An arginine projects from one end of a largely hydrophobic, helical surface on the target, the adenosine monophosphate-protein transferase SoFic from Anaerostipes hadrus. All structures and binding effects described here come from prediction, and none from laboratory measurement.

Target sequence: MWMIQTALPQEVPEKIHQLLEKYHNAEKITLYDIAKFHAQFENIHPFQDGNGRVGRMIILKQCLDHNIVPVIIRDIHKAEYNRYLNKAQHEQDYKGLEAYFEKEQKYYQESTIPMIFDFDEL

Starting binder: MKKEEKEFLEELELMMEVFKEIFKAALKNMPDKKERKIAIKIAFQQLMDMVKDDVKKFPDSEEVKEKVEEYEKEIKKLFKELLKEDE

Computed backbone of the complex, before any changes:
Amino acid sequence: MWMIQTALPQEVPEKIHQLLEKYHNAEKITLYDIAKFHAQFENIHPFQDGNGRVGRMIILKQCLDHNIVPVIIRDIHKAEYNRYLNKAQHEQDYKGLEAYFEKEQKYYQESTIPMIFDFDEL
Amino acid sequence: MKKEEKEFLEELELMMEVFKEIFKAALKNMPDKKERKIAIKIAFQQLMDMVKDDVKKFPDSEEVKEKVEEYEKEIKKLFKELLKEDE
Repeated sequence: MWMIQTALPQEVPEKIHQLLEKYHNAEKITLYDIAKFHAQFENIHPFQDGNGRVGRMIILKQCLDHNIVPVIIRDIHKAEYNRYLNKAQHEQDYKGLEAYFEKEQKYYQESTIPMIFDFDEL
Repeated sequence: MKKEEKEFLEELELMMEVFKEIFKAALKNMPDKKERKIAIKIAFQQLMDMVKDDVKKFPDSEEVKEKVEEYEKEIKKLFKELLKEDE
């Protein structure tokens, strides 16, 4: 059982890098593993605004690394996300969070092509 | 510099690191150029949403302004490289 519920502010960047390095060395990653990683990352990341933007970007990176359909967590479902995240963190039950990620994968597959913007506008 | 400003700059730096890793992963692992651009666009939107929402908390900080401008230039350079590889 992991005991990392809070990290001292000066420890956060090092613990994040360590968690990323451990993940990067893993040979096989599933969507369940990504959900578990995400819950652990959010326990380490103690920013006061609590928006989870870094953690959500890391999910995308992990999906791309392992040829997994991207999971994009949208703000309109934030209450459901927070409920499953809290359950994962307090009960170490990651299946609800994994199922939520599967739902967001389906949305990504059905919706993303119409959302392309013109990169030349950057 | 205030503690909140320092924490914002640290988070911004981490977001930029992750964005660069997404950029690399998309190039390495996504052979479909259209899907690759979509994934990078999504990551870019998440980064820019953070910048737009949070930079307003530091309206008088020249350090925040300079760092945001620095990263915007770096991102534009990365996108130029992406478009060049799609040719």

The binder's first helix lies along target V54, M57 and L64, and its second runs from target I116 toward that arginine, R53. Each variant mutates the template, the best binder so far, and is compared with it.

The first variant is V18→F/N29→I. V18 rests on target M57 and I58, and N29 hydrogen-bonds to the target's L64 backbone. Computed binding goes down sharply, and no reliable complex emerges. The ring may be too bulky, and isoleucine cannot make the side-chain hydrogen bond.

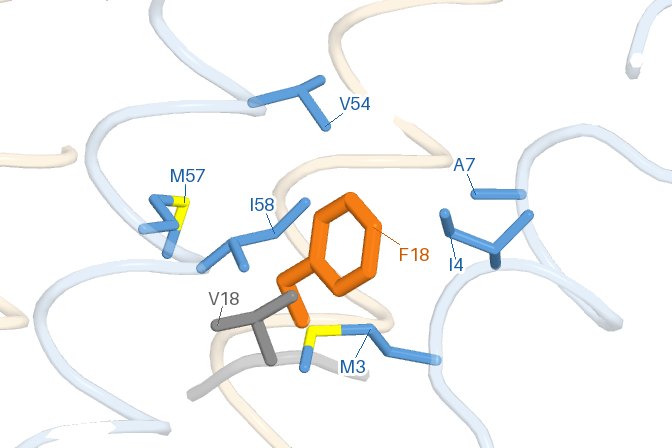
V18→F near target M57 and I58, with the old side chain gray, the new one orange and target residues blue. Each close-up shows one of several predicted models, with close polar atoms joined by dashes; a bond that most other predictions lack is treated as absent in the text.

M50→F/D54→N replaces a methionine lying against target R53 and an aspartate that pairs with R53 but sits near the target's acidic D49. Predicted affinity increases, and this becomes the template. F50 meets target F47 and G50, while N54 hydrogen-bonds to the target's D49 backbone. Relieved charge repulsion and aromatic packing may both contribute.

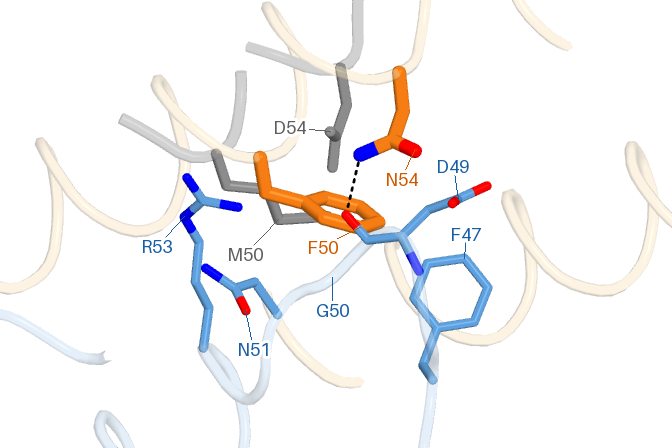
M50→F/D54→N with target F47, D49, G50 and R53.

In E21→Q/K41→N, the original residues touch target K61 and F119, respectively. Computed binding is essentially unchanged, and the template stays. Q21 still meets K61 and N41 only grazes target F117, suggesting that neither original charge is critical here.

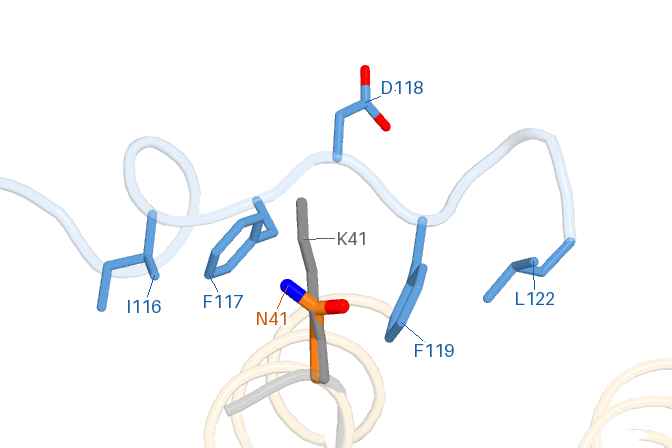
K41→N beside target F117 and F119.

V18→Y/N29→L again alters the contacts with target M57, I58 and the L64 backbone. Predicted affinity decreases steeply, with no dependable pose. An aromatic ring again accompanies a lost hydrogen-bonding group, so the two effects cannot be separated.

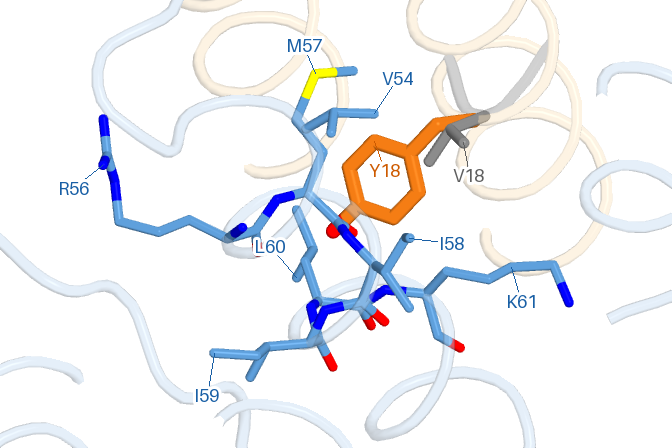
V18→Y overlaid on the template's pose, near target M57, I58 and K61.

E17→M/N54→K changes a residue without steady target contact and the asparagine bonded to target D49. Computed binding goes far down. M17 stays unengaged, K54 only brushes D49, and the salt bridge from binder K57 to that aspartate disappears. A short neutral amide seems to suit this loop better than a long cation.

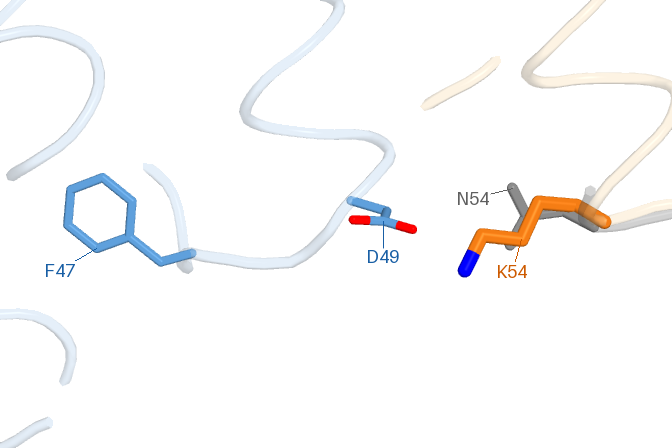
N54→K with target F47 and D49.

L14→H/A43→S replaces a leucine set against target H45 and V54 and an alanine at the edge of target M57 and L60. Predicted affinity decreases greatly. The binder shifts, with H14 only skimming target F47 and V54 and S43 remaining marginal. Added polarity probably suits this hydrophobic surface poorly.

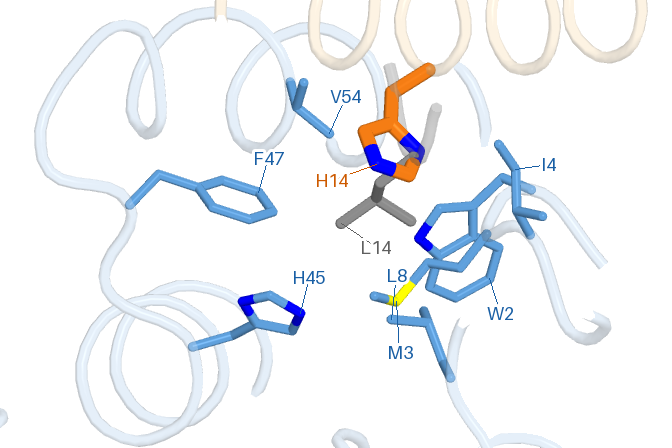
L14→H among target H45, F47 and V54.

E11→W/V18→Y alters E11, which hydrogen-bonds to target H45 and touches F47 and V54, along with the valine on target M57 and I58. Computed binding goes down heavily. W11 reaches target P46, F47 and V54, but Y18 keeps only I58, and binder L14 leaves V54. The rings may prevent the helix from seating closely.

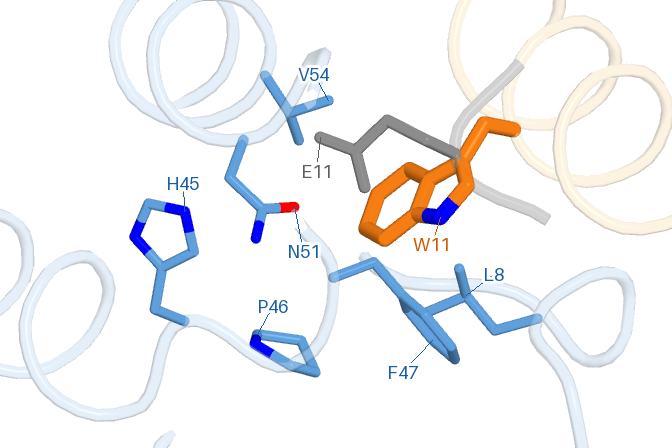
E11→W beside target H45, P46, F47 and V54.

V18→A/M30→F shrinks that valine and enlarges a loop residue touching target L64. Predicted affinity decreases sharply. The pose moves, and although F30 adds target P70, A18 loses I58. Alanine may underfill the site.

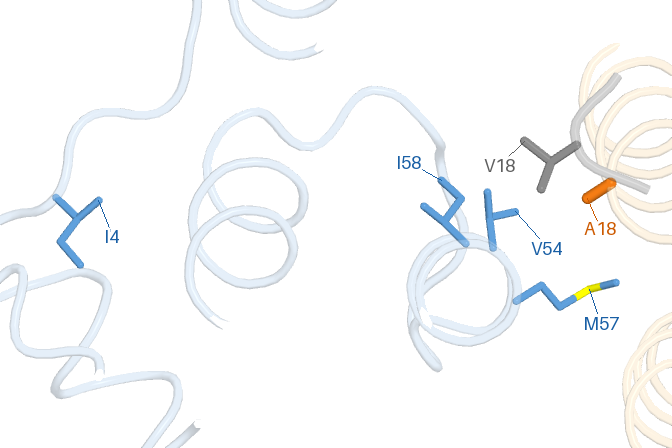
V18→A facing target V54, M57 and I58.

L14→M/I42→L exchanges hydrophobic residues, the first on target H45 and V54 and the second on target I72. Computed binding goes down. M14 retains only V54, while L42 still meets I72, hinting that side-chain shape matters as well as hydrophobicity.

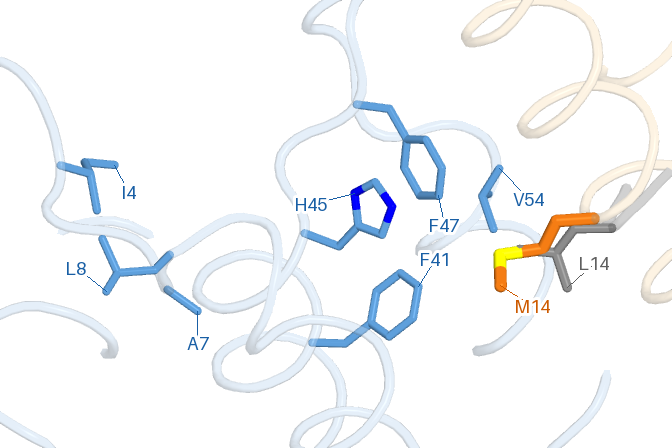
L14→M near target H45, F47 and V54.

V18→Y/N29→H revisits the valine on target M57 and I58 and the asparagine bonded to target L64. Predicted affinity decreases by a wide margin. Y18 keeps both partners, but H29 touches L64 without the hydrogen bond, and binder F50 leaves target F47 and G50. The accompanying shift in pose may be the cost of fitting the tyrosine.

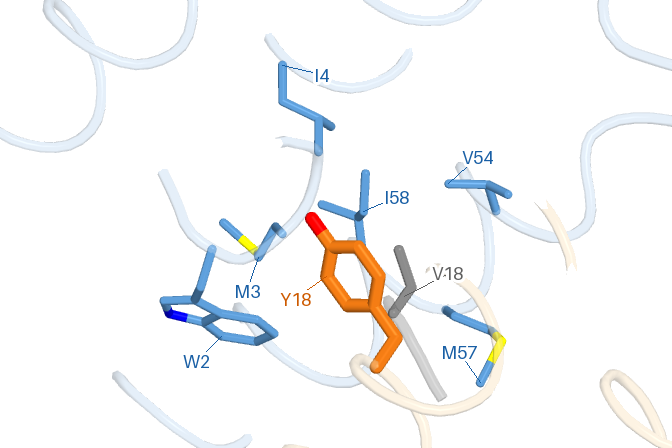
V18→Y with target V54, M57 and I58.

E11→Y/D49→W replaces the glutamate at target H45, F47 and V54 and a binder aspartate that grazes target R53. Computed binding goes down steeply. Y11 retains only F47, and W49 hardly engages R53. Losing an acid near the arginine, with little packing in return, could contribute.

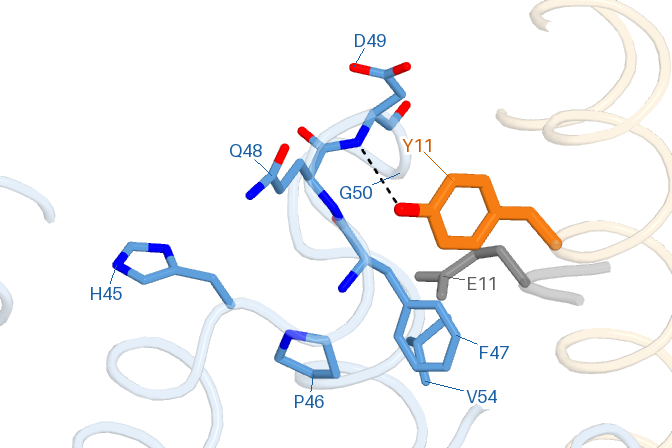
E11→Y near target H45, F47 and V54.

K34→Q/A43→Q changes a lysine with no steady partner and the alanine bordering target M57 and L60. Predicted affinity decreases. Q34 reaches target I116 and Q43 meets L60, but the binder moves and its Q46 leaves M57. The longer residue at 43 may push the helix away.

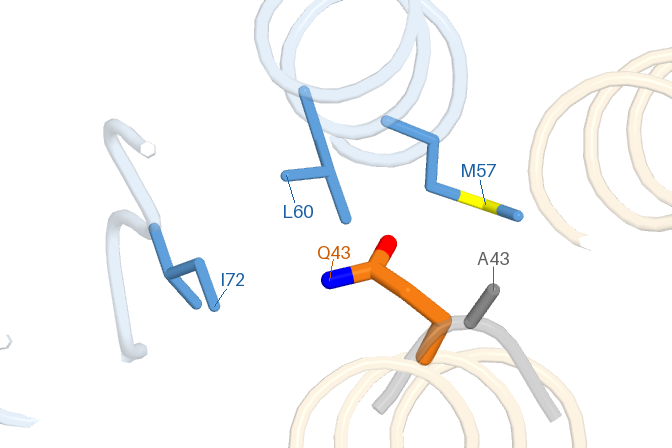
A43→Q facing target M57, L60 and I72.

E21→V/I42→M alters the residues against target K61 and I72, respectively. Computed binding goes far down, and the binder cannot be placed reliably. With no trustworthy contacts, the cause remains unresolved.

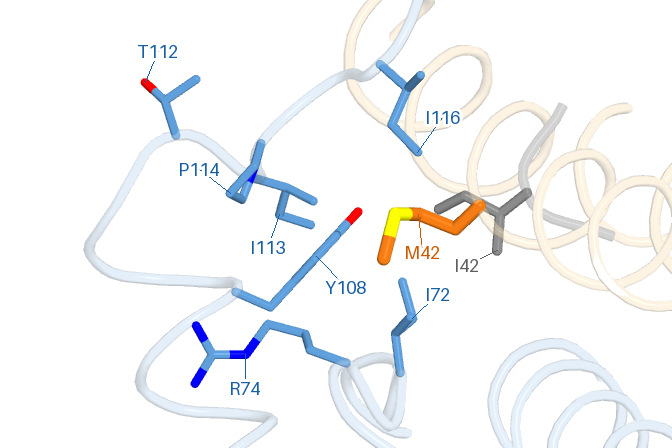
I42→M near target I72, Y108 and I116.

F50→M/K57→Q removes the ring on target F47 and G50 and the lysine paired with target D49. Predicted affinity decreases. M50 only brushes target R53, and Q57 has no steady partner, so lost packing, the lost salt bridge or both may be responsible.

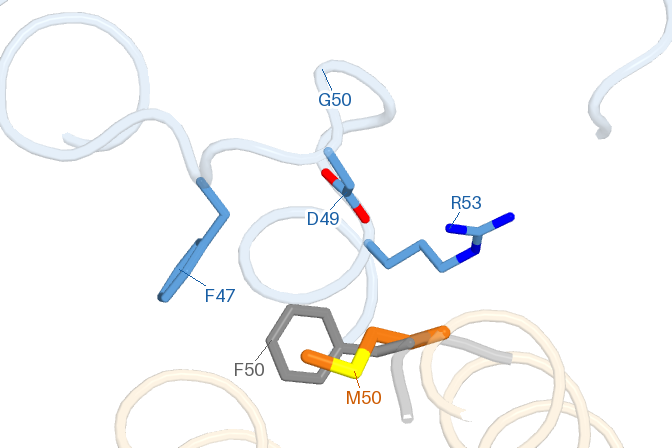
F50→M with target F47, G50 and R53.

E35→R/N54→W changes a glutamate at the edge of target Y108 and the asparagine bonded to target D49. Computed binding goes down. R35 remains peripheral, and W54 lies against D49 without the hydrogen bond, again suggesting that this loop favors a small polar partner.

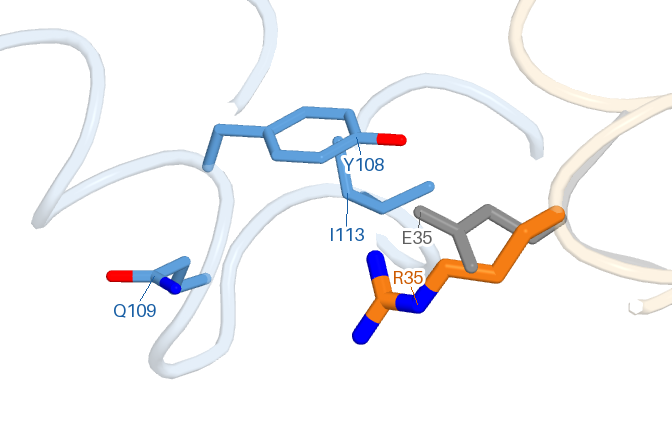
E35→R beside target Y108 and Q109.

N29→Q/K57→R conservatively replaces the residues bonded to the target's L64 backbone and D49 side chain. Predicted affinity decreases greatly. Q29 merely skims target L64 and D65, and R57 has no lasting contact. Both interactions appear to need a particular reach, not just similar chemistry.

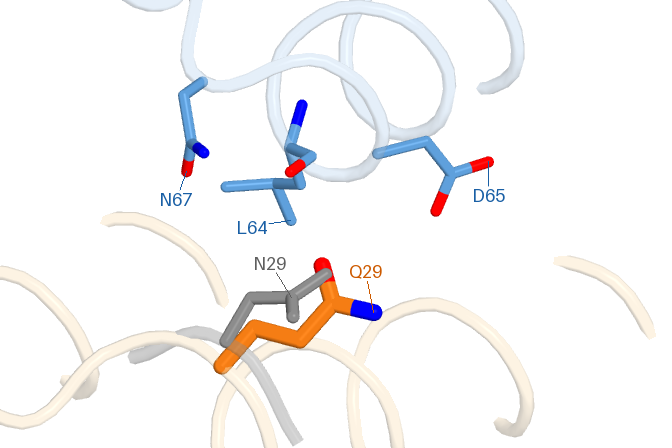
N29→Q near target L64, D65 and N67.

V18→L/Q46→E changes the valine on target M57 and I58 and a glutamine that touches M57 and hydrogen-bonds to target R56. Computed binding goes up, and this variant becomes the template. L18 adds target V54, while E46 keeps M57 and forms salt bridges with target R53 and R56. Better filling and charge pairing are both plausible causes. The links from binder E11 to target H45 and binder F50 to target F47 vanish here too, so their loss alone is unlikely to explain earlier declines.

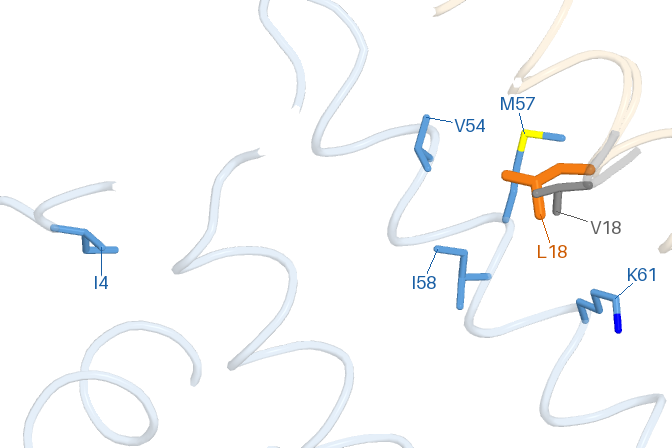
V18→L among target V54, M57 and I58.

E10→G/I38→F replaces a glutamate lacking steady contact and an isoleucine that loosely borders target Y108, T112 and I113. Predicted affinity increases, and both mutations enter the template. F38 settles against target I72, Y108, T112 and I116, and binder E35 gains a hydrogen bond to Y108. Since G10 only grazes target A7, the ring's packing is the likelier cause, though it is not tested alone.

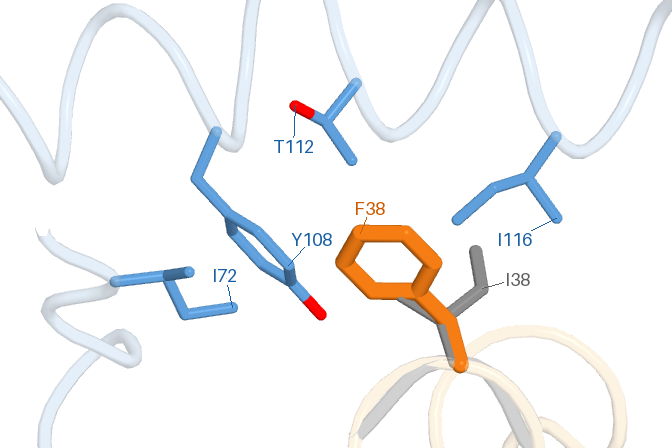
I38→F with target I72, Y108, T112 and I116, the old binder overlaid on the new pose.

I22→W/A39→F enlarges an isoleucine seated on target M57, L60 and K61 and an alanine just reaching L60. Computed binding goes down sharply, with no credible complex. Large rings converging on L60 probably overcrowd the interface.

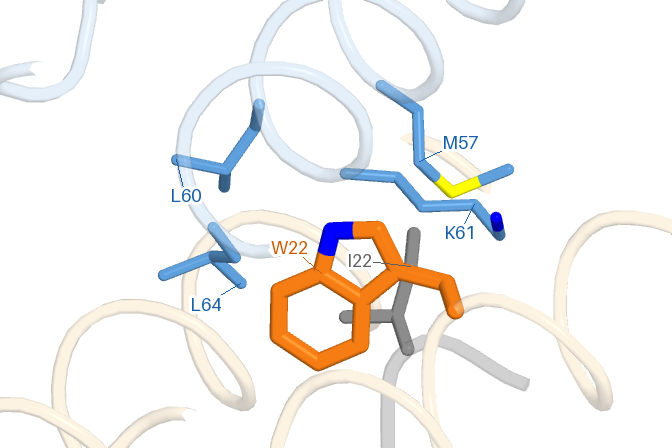
I22→W near target M57, L60, K61 and L64.

The best design overall carries E10→G/V18→L/I38→F/Q46→E/M50→F/D54→N. Its interface is confidently modelled, and its predicted affinity is far above that of the starting binder.

Final binder: MKKEEKEFLGELELMMELFKEIFKAALKNMPDKKERKFAIKIAFQELMDFVKDNVKKFPDSEEVKEKVEEYEKEIKKLFKELLKEDE

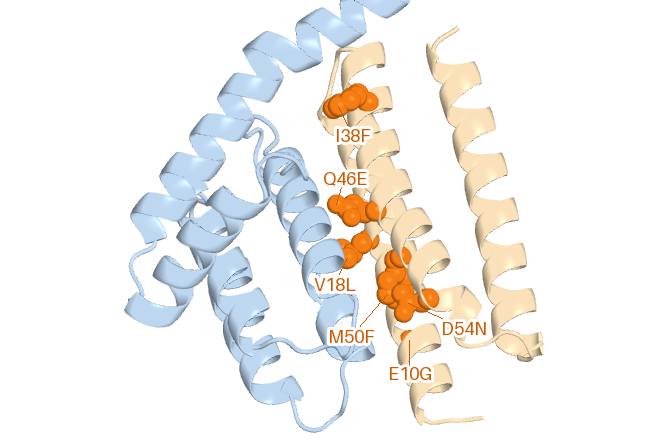
The final complex, with the target pale blue, the binder pale orange and side chains that differ from the start as orange spheres.

The predictions favor medium-sized aliphatic residues along the target's V54, M57, I58 and L60, supplied by binder L14, L18, I22 and I42. Phenylalanine suits binder position 38, against target I72, Y108, T112 and I116, and position 50, over target G50. Target R53 and R56 favor acidic partners, with binder E46 bridging both and binder D49 and D53 also pairing with R53. Asparagines at binder 29 and 54 provide hydrogen bonds to target L64 and D49.

Because mutations come in pairs, these individual preferences are inferences. The predictions argue against aromatic residues at binder 11, 18 and 22, alanine at 18, a polar residue at 14, larger side chains at 39 and 43, and replacing N29, N54 or K57.